Designing a minibinder against a Lambovirus zinc finger protein

The surface this binder covers is mostly helical, a stretch of aromatic and aliphatic side chains with charged residues at its edges. It belongs to a DNA-binding phage zinc finger domain-containing protein from Lambovirus, and the sequence may represent just one domain.

Target: MQQDVINVTCPRCKARPGEQCGGRAKLDMAGNRIHAARASRYCEAFNLAVDAWGHLKISAENVSLGQTDPKRIAYHREQFSKKMDKVRALI

Starting binder, 87 residues: MSRELRRSMAEAFLSGDLSEEVRELLVILFMLNFGISRDQAEALFEELRELGRTVPPEEFEEEFARRIEEFLERVEEEEEEEEEEEQ

The two are predicted to dock like this:
Amino acid sequence: MQQDVINVTCPRCKARPGEQCGGRAKLDMAGNRIHAARASRYCEAFNLAVDAWGHLKISAENVSLGQTDPKRIAYHREQFSKKMDKVRALI
Amino acid sequence: MSRELRRSMAEAFLSGDLSEEVRELLVILFMLNFGISRDQAEALFEELRELGRTVPPEEFEEEFARRIEEFLERVEEEEEEEEEEEQ
């Protein structure tokens, strides 16, 4: 189902969340008109969000185990922040 | 959504470690993974937070998945009703 891609603004035609793309957009499996650039933007945002989640989990696990180098904790929190900034810019 | 991602999300709700950073990211993950609006993702978050306070740990992962499916079913029903009214 491609309903989730439709919730990201299209960088090519500026279709808003929930609106199909205009112009020469391809039909996805659900019948929605979606530019390839919009699908790519969705994939990038999703992968960044999953990566950010991973960094939060690693940071929390290290603190919980009490085996933590402060630099390693700071690294994961920094990675979370950078990826969150990118996600916010894409959605 | 992978089973590992769902399990780690469920663990956060069960533990109650739901800081503002965790909440924001989970809402975004719900939006992107399920294709729902920000308001809907926030509502889902609150339902799952309540679930974490009432369901025993040994049953939580299964109940977490069931509650998400039920929520998404309600969203689909609401979208169908809105489309019919607009036509």

The binder's first helix lies against target W53 and K57. Its second helix runs from target F80, M84 and R88, past W53, to Y42 and F46. All structures and binding effects here are computed estimates that experiments would have to confirm. Each round alters the parent, the best design so far, and substitutions always refer to the binder.

Round 1 is L25F+G35F. L25 sits against target A49, A52, W53, F80 and M84, and the backbone of loop residue G35 hydrogen bonds to target N7. The variant scores far below the parent, and no reliable bound arrangement emerges. A phenyl ring may crowd the enclosed site at 25, or the loop may need glycine's flexibility.

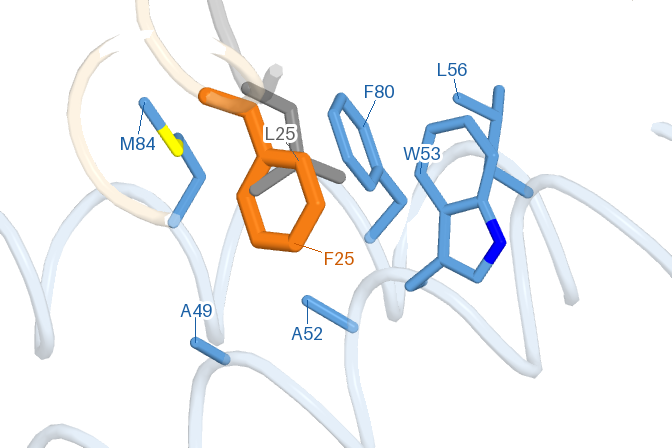
L25F, with the old side chain in gray, the new one in orange, and target A49, A52, W53, L56, F80 and M84 in blue. These views use one predicted model apiece and draw its polar contacts as dashes; the text goes by what most predictions agree on, which may be fewer bonds.

Round 2 makes M31R+N33R in the second helix, where M31 grazes target N7 and N33 rests on target F46. Predicted affinity increases, and this becomes the parent. R31 only brushes target N7 and I91, while R33 keeps the F46 contact and forms a salt bridge with target D4. That charge pair is a plausible cause, though neither substitution is tested alone.

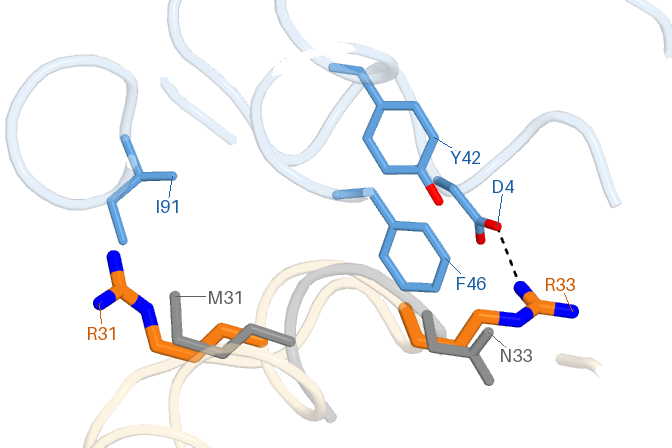
M31R+N33R with target D4, Y42, F46 and I91.

Round 3, I28V, shortens a side chain that meets target V87 and I91. Predicted binding is essentially unchanged, so the parent stays. V28 touches target M84 and I91, suggesting that either branched side chain can cover this greasy patch.

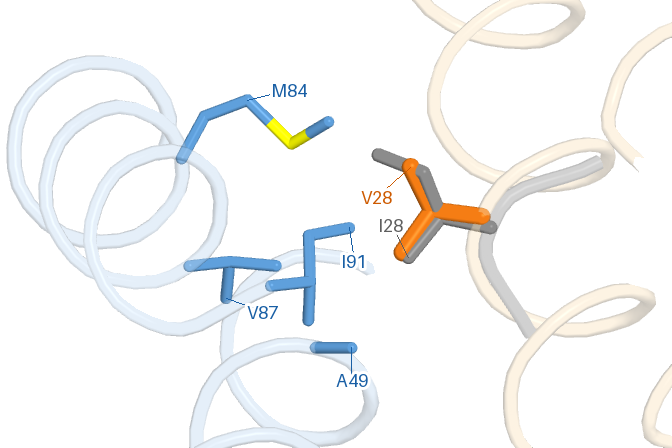
I28V with target A49, M84, V87 and I91.

Round 4 tries L5A+E24N. L5 leans on target W53, while E24 touches target M84 and pairs with target R88. The design is predicted to bind far more weakly. It adopts a different pose, with neither new residue in lasting contact. Losing the salt bridge may be responsible, but the smaller side chain at 5 could also contribute.

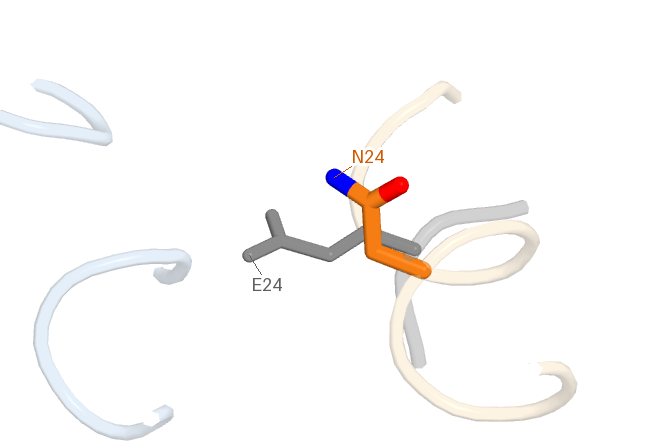
E24N, with the old binder overlaid on the new pose and no target residue near enough to draw.

Round 5 combines D17E+L25V+V55T. D17 skims target A60, L25 occupies the site between target A49, A52, W53, F80 and M84, and V55 has no regular target partner. The predicted effect is positive, and all three carry forward. V25 retains target W53, F80 and M84, while E17 and T55 make no lasting contact. Binder E21 gains target L56, and binder L5 and M9 loosen from W53. A smaller residue at 25 may let the helix settle differently, though the credit cannot be divided.

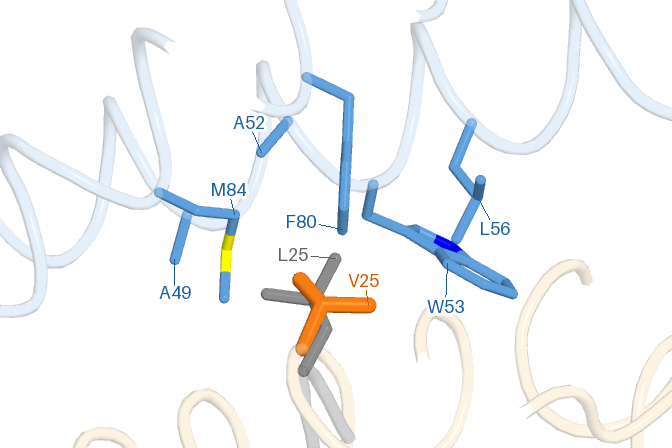
L25V with target A49, A52, W53, L56, F80 and M84.

Round 6, R53K, concerns a third-helix residue with no persistent target contact. The variant scores level with the parent, which is kept. Lysine preserves the charge and likewise stays off the interface.

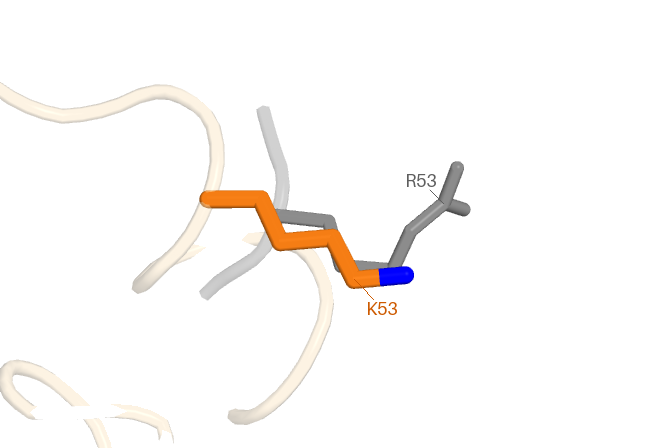
R53K, with no target residue near enough to draw.

Round 7, E63A, removes a charge from the fourth helix, away from the interface. Predicted affinity holds steady and the parent remains. The alanine finds no target partner either.

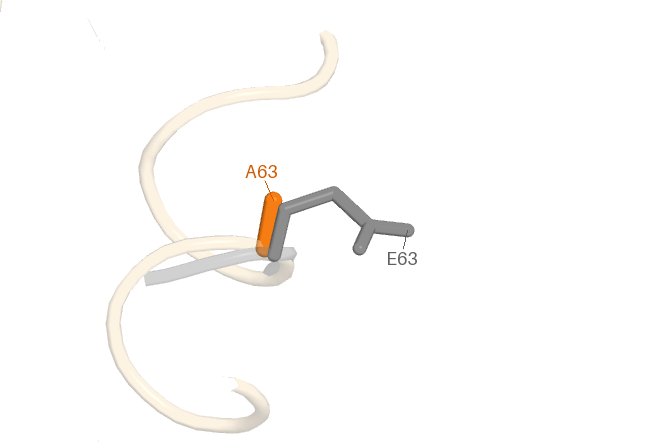
E63A, with no target residue in drawing range.

Round 8 brings L5F+L32F+G35V. L5 now only brushes target F46, V50 and W53, L32 nestles among target Y42, A45, F46 and I91, and G35 grazes target N7. Predicted affinity decreases sharply. F5 meets target V50 and W53, F32 adds target V8 and a backbone hydrogen bond to Y42, and V35 reaches target Q3 and D4. However, binder E21 and V22 lose target L56, and binder I28 loses I91. The added bulk may lever the second helix out of place, so new contacts come at the cost of existing ones.

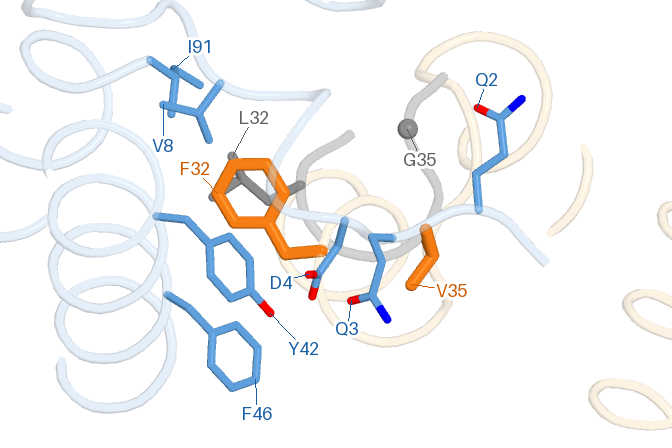
L32F+G35V with target Q3, D4, V8, Y42, F46 and I91.

Round 9 is L29K+R31K+L32I. L29 lies against target F46, A49, V50 and W53, R31 lightly touches target N7 and I91, and L32 contacts target Y42, A45, F46 and I91. The variant is predicted to bind much worse, and its placement is uncertain. Burying lysine's charge in a hydrophobic site is the likeliest problem, although isoleucine's different branching could matter too.

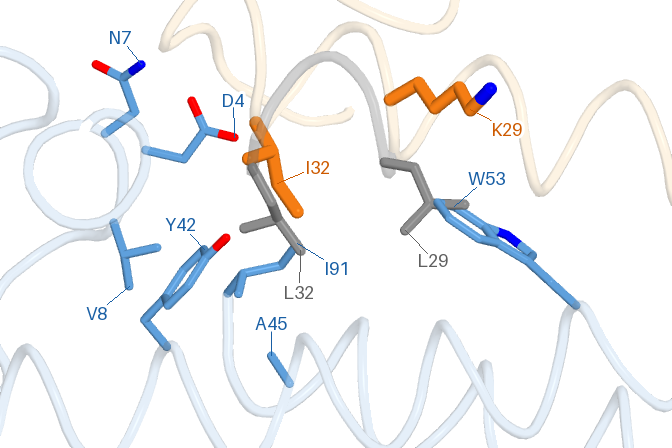
L29K+L32I with target D4, N7, Y42, A45, W53 and I91.

Round 10 introduces A12L+V22Y+E24W. A12 touches target W53, V22 touches W53 and L56, and E24 contacts target M84 and R88. The predicted effect is strongly negative. L12 and Y22 keep those partners, with Y22 also hydrogen bonding to the L56 backbone, and W24 lies against target F80, M84 and R88. But the salt bridge is gone, and binder L29 loses target V50 and W53. The larger side chains plausibly prop the surfaces apart near L29.

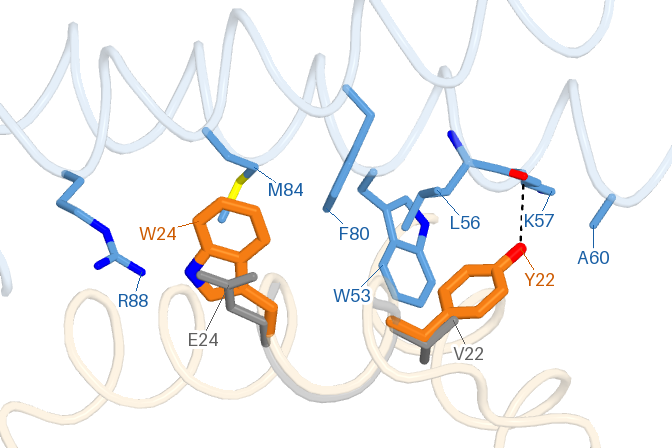
V22Y+E24W with target W53, L56, F80, M84 and R88.

Round 11, E73R, reverses a charge at a fourth-helix position that does not engage the target. There is no appreciable change in predicted binding, and the parent stands. The arginine also stays clear, which probably explains the indifference.

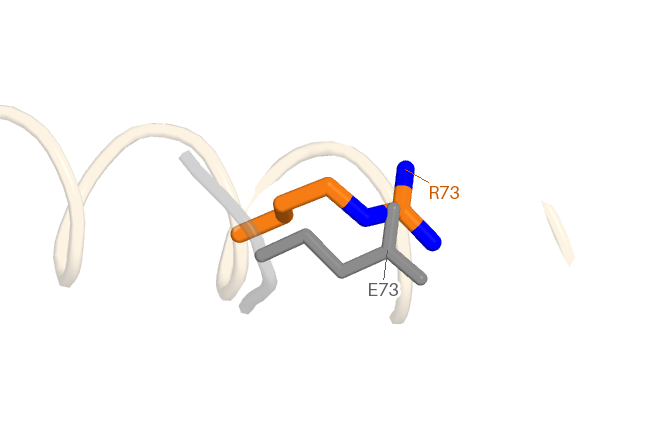
E73R, with no target residue close enough to show.

Round 12 tests E21G+V25F+R31N. E21 rests on target L56 and F80 and forms a salt bridge with target R77. V25 meets target W53, F80 and M84, and R31 skims target N7 and I91. The result scores far below the parent and yields no dependable pose. Glycine removes side-chain contacts and tends to destabilize helices. Phenylalanine at 25 again accompanies a steep predicted loss, which fits a cramped site without proving it.

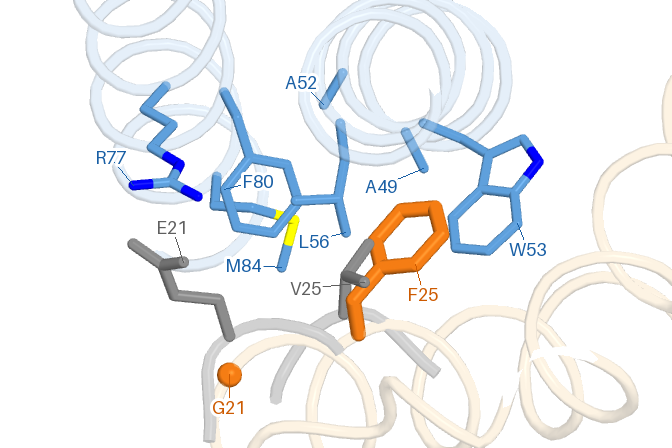
E21G+V25F with target A49, A52, W53, L56, R77, F80 and M84.

Round 13, F30W, enlarges a second-helix residue that has no consistent contact with the target. This design is predicted to bind more tightly and becomes the parent. W30 makes no lasting target contact either. Binder M9 regains target W53, while binder E21 loses its salt bridge to target R77. The contacts do not clearly explain the gain, which may come from packing within the binder.

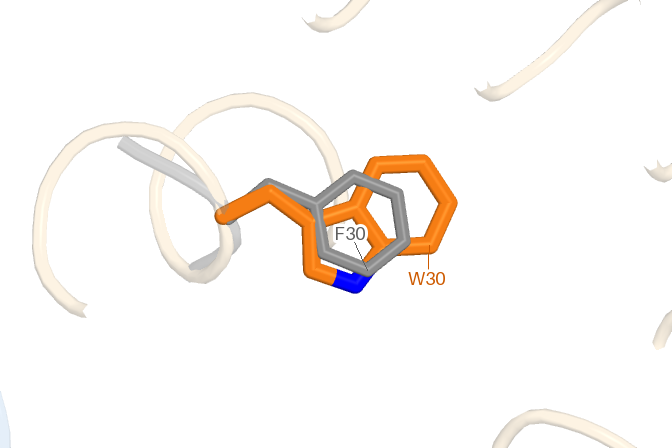
F30W, with no target residue near enough to draw.

Round 14 pairs G52A+E86S, in the third and fourth helices, both off the interface. Predicted affinity is about the same, so neither is kept. The new residues remain without target partners.

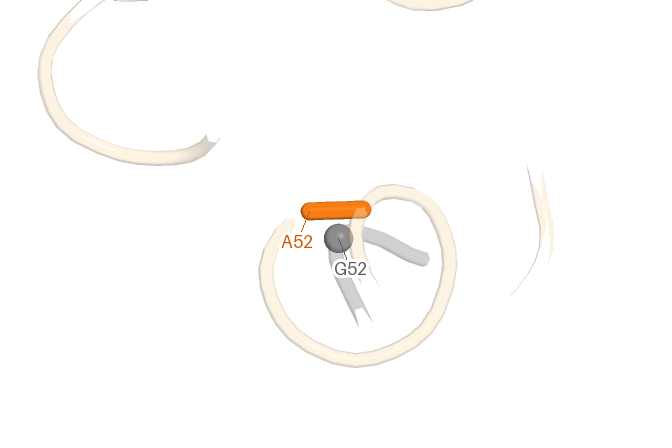
G52A, with no target residue in drawing range.

Round 15 takes E86S alone, at that unengaged position near the binder's C-terminus. Again the predicted effect is neutral and the parent is retained. Serine makes no stable contact, and the two rounds together suggest that G52A also matters little.

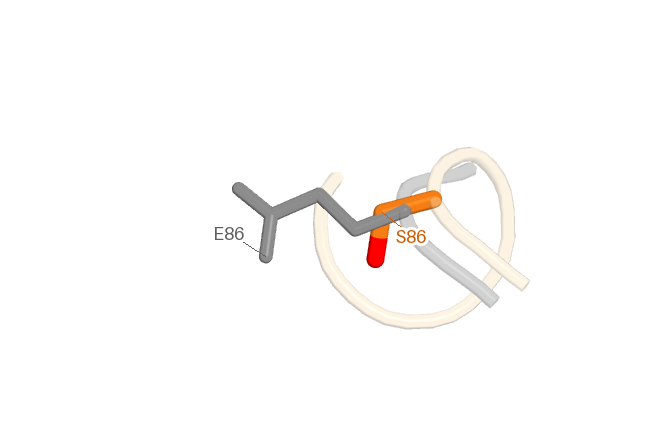
E86S, with no target residue close enough to show.

Round 16 is S15R+F34M. S15, in the first helix, has no regular target partner, and F34 grazes target N7. The variant scores on a par with the parent and is set aside. R15 stays unengaged and M34 still just brushes N7, as befits peripheral positions. Nearby, binder R33 gains contact with target F46 while binder L32 loses I91.

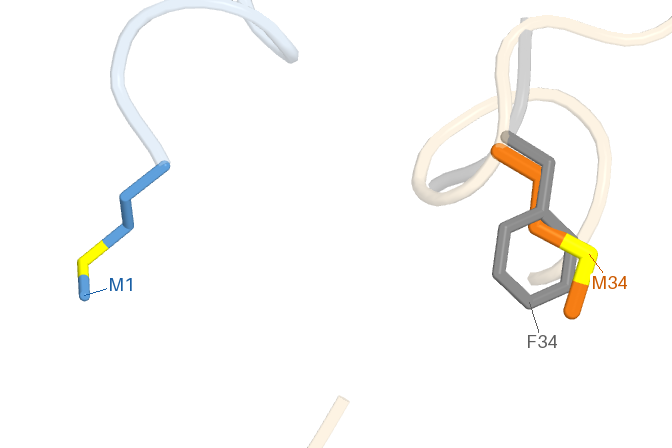
F34M with target M1.

Round 17 makes L5Y+E21M. L5 lightly touches target F46, V50 and W53, and E21 lies on target L56 and F80. The design is predicted to bind far worse. M21 keeps both partners and adds target R77, while Y5 only skims target K57. Binder S8 loses its hydrogen bond to target W53, and binder A12 and V22 lose contact with that ring. Disruption around W53 is a likely cause, though neither substitution can be singled out.

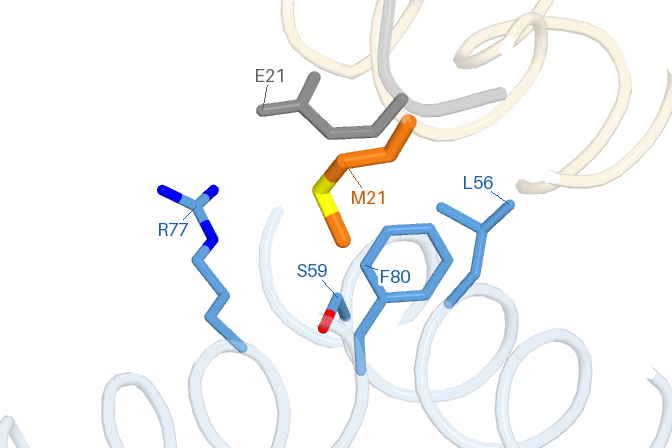
E21M with target L56, S59, R77 and F80.

The best design is the one from round 13, carrying D17E+L25V+F30W+M31R+N33R+V55T. It scores far above the starting binder, and its interface is predicted with confidence.

Final binder: MSRELRRSMAEAFLSGELSEEVREVLVILWRLRFGISRDQAEALFEELRELGRTTPPEEFEEEFARRIEEFLERVEEEEEEEEEEEQ

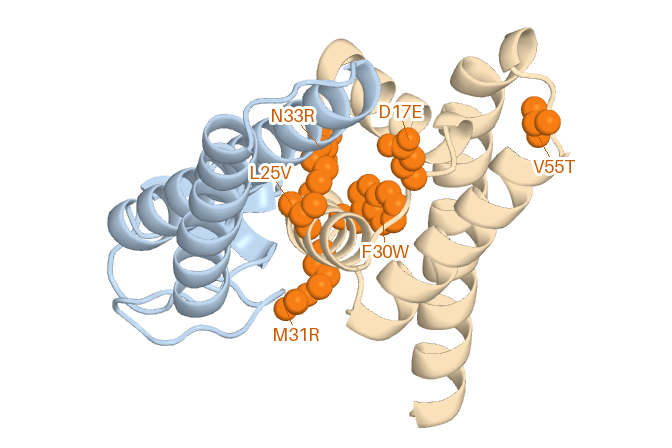
The final complex, with the target in pale blue, the binder in pale orange, and side chains that differ from the start as orange spheres.

The predictions favor a binder that surrounds target W53 with modestly sized nonpolar side chains, here M9, A12, V22, V25, L26 and L29, with a hydrogen bond from S8. Along the second helix, they favor a compact aliphatic residue at 25 against target F80 and M84, isoleucine or valine at 28 against I91, and leucines at 29 and 32 around F46. Charge is favored at the edges, where binder E24 pairs with target R88 and binder R33 with target D4. Tryptophan is preferred to phenylalanine at 30, apparently for an indirect reason.

The predictions disfavor designs with aromatic rings at 5, 22, 25 or 32, lysine at 29, or replacements for E21, E24 or G35. Each of those warnings comes from combined substitutions, so they are best read together: preserve the close hydrophobic fit and its flanking salt bridges, and be wary of adding bulk to the interface.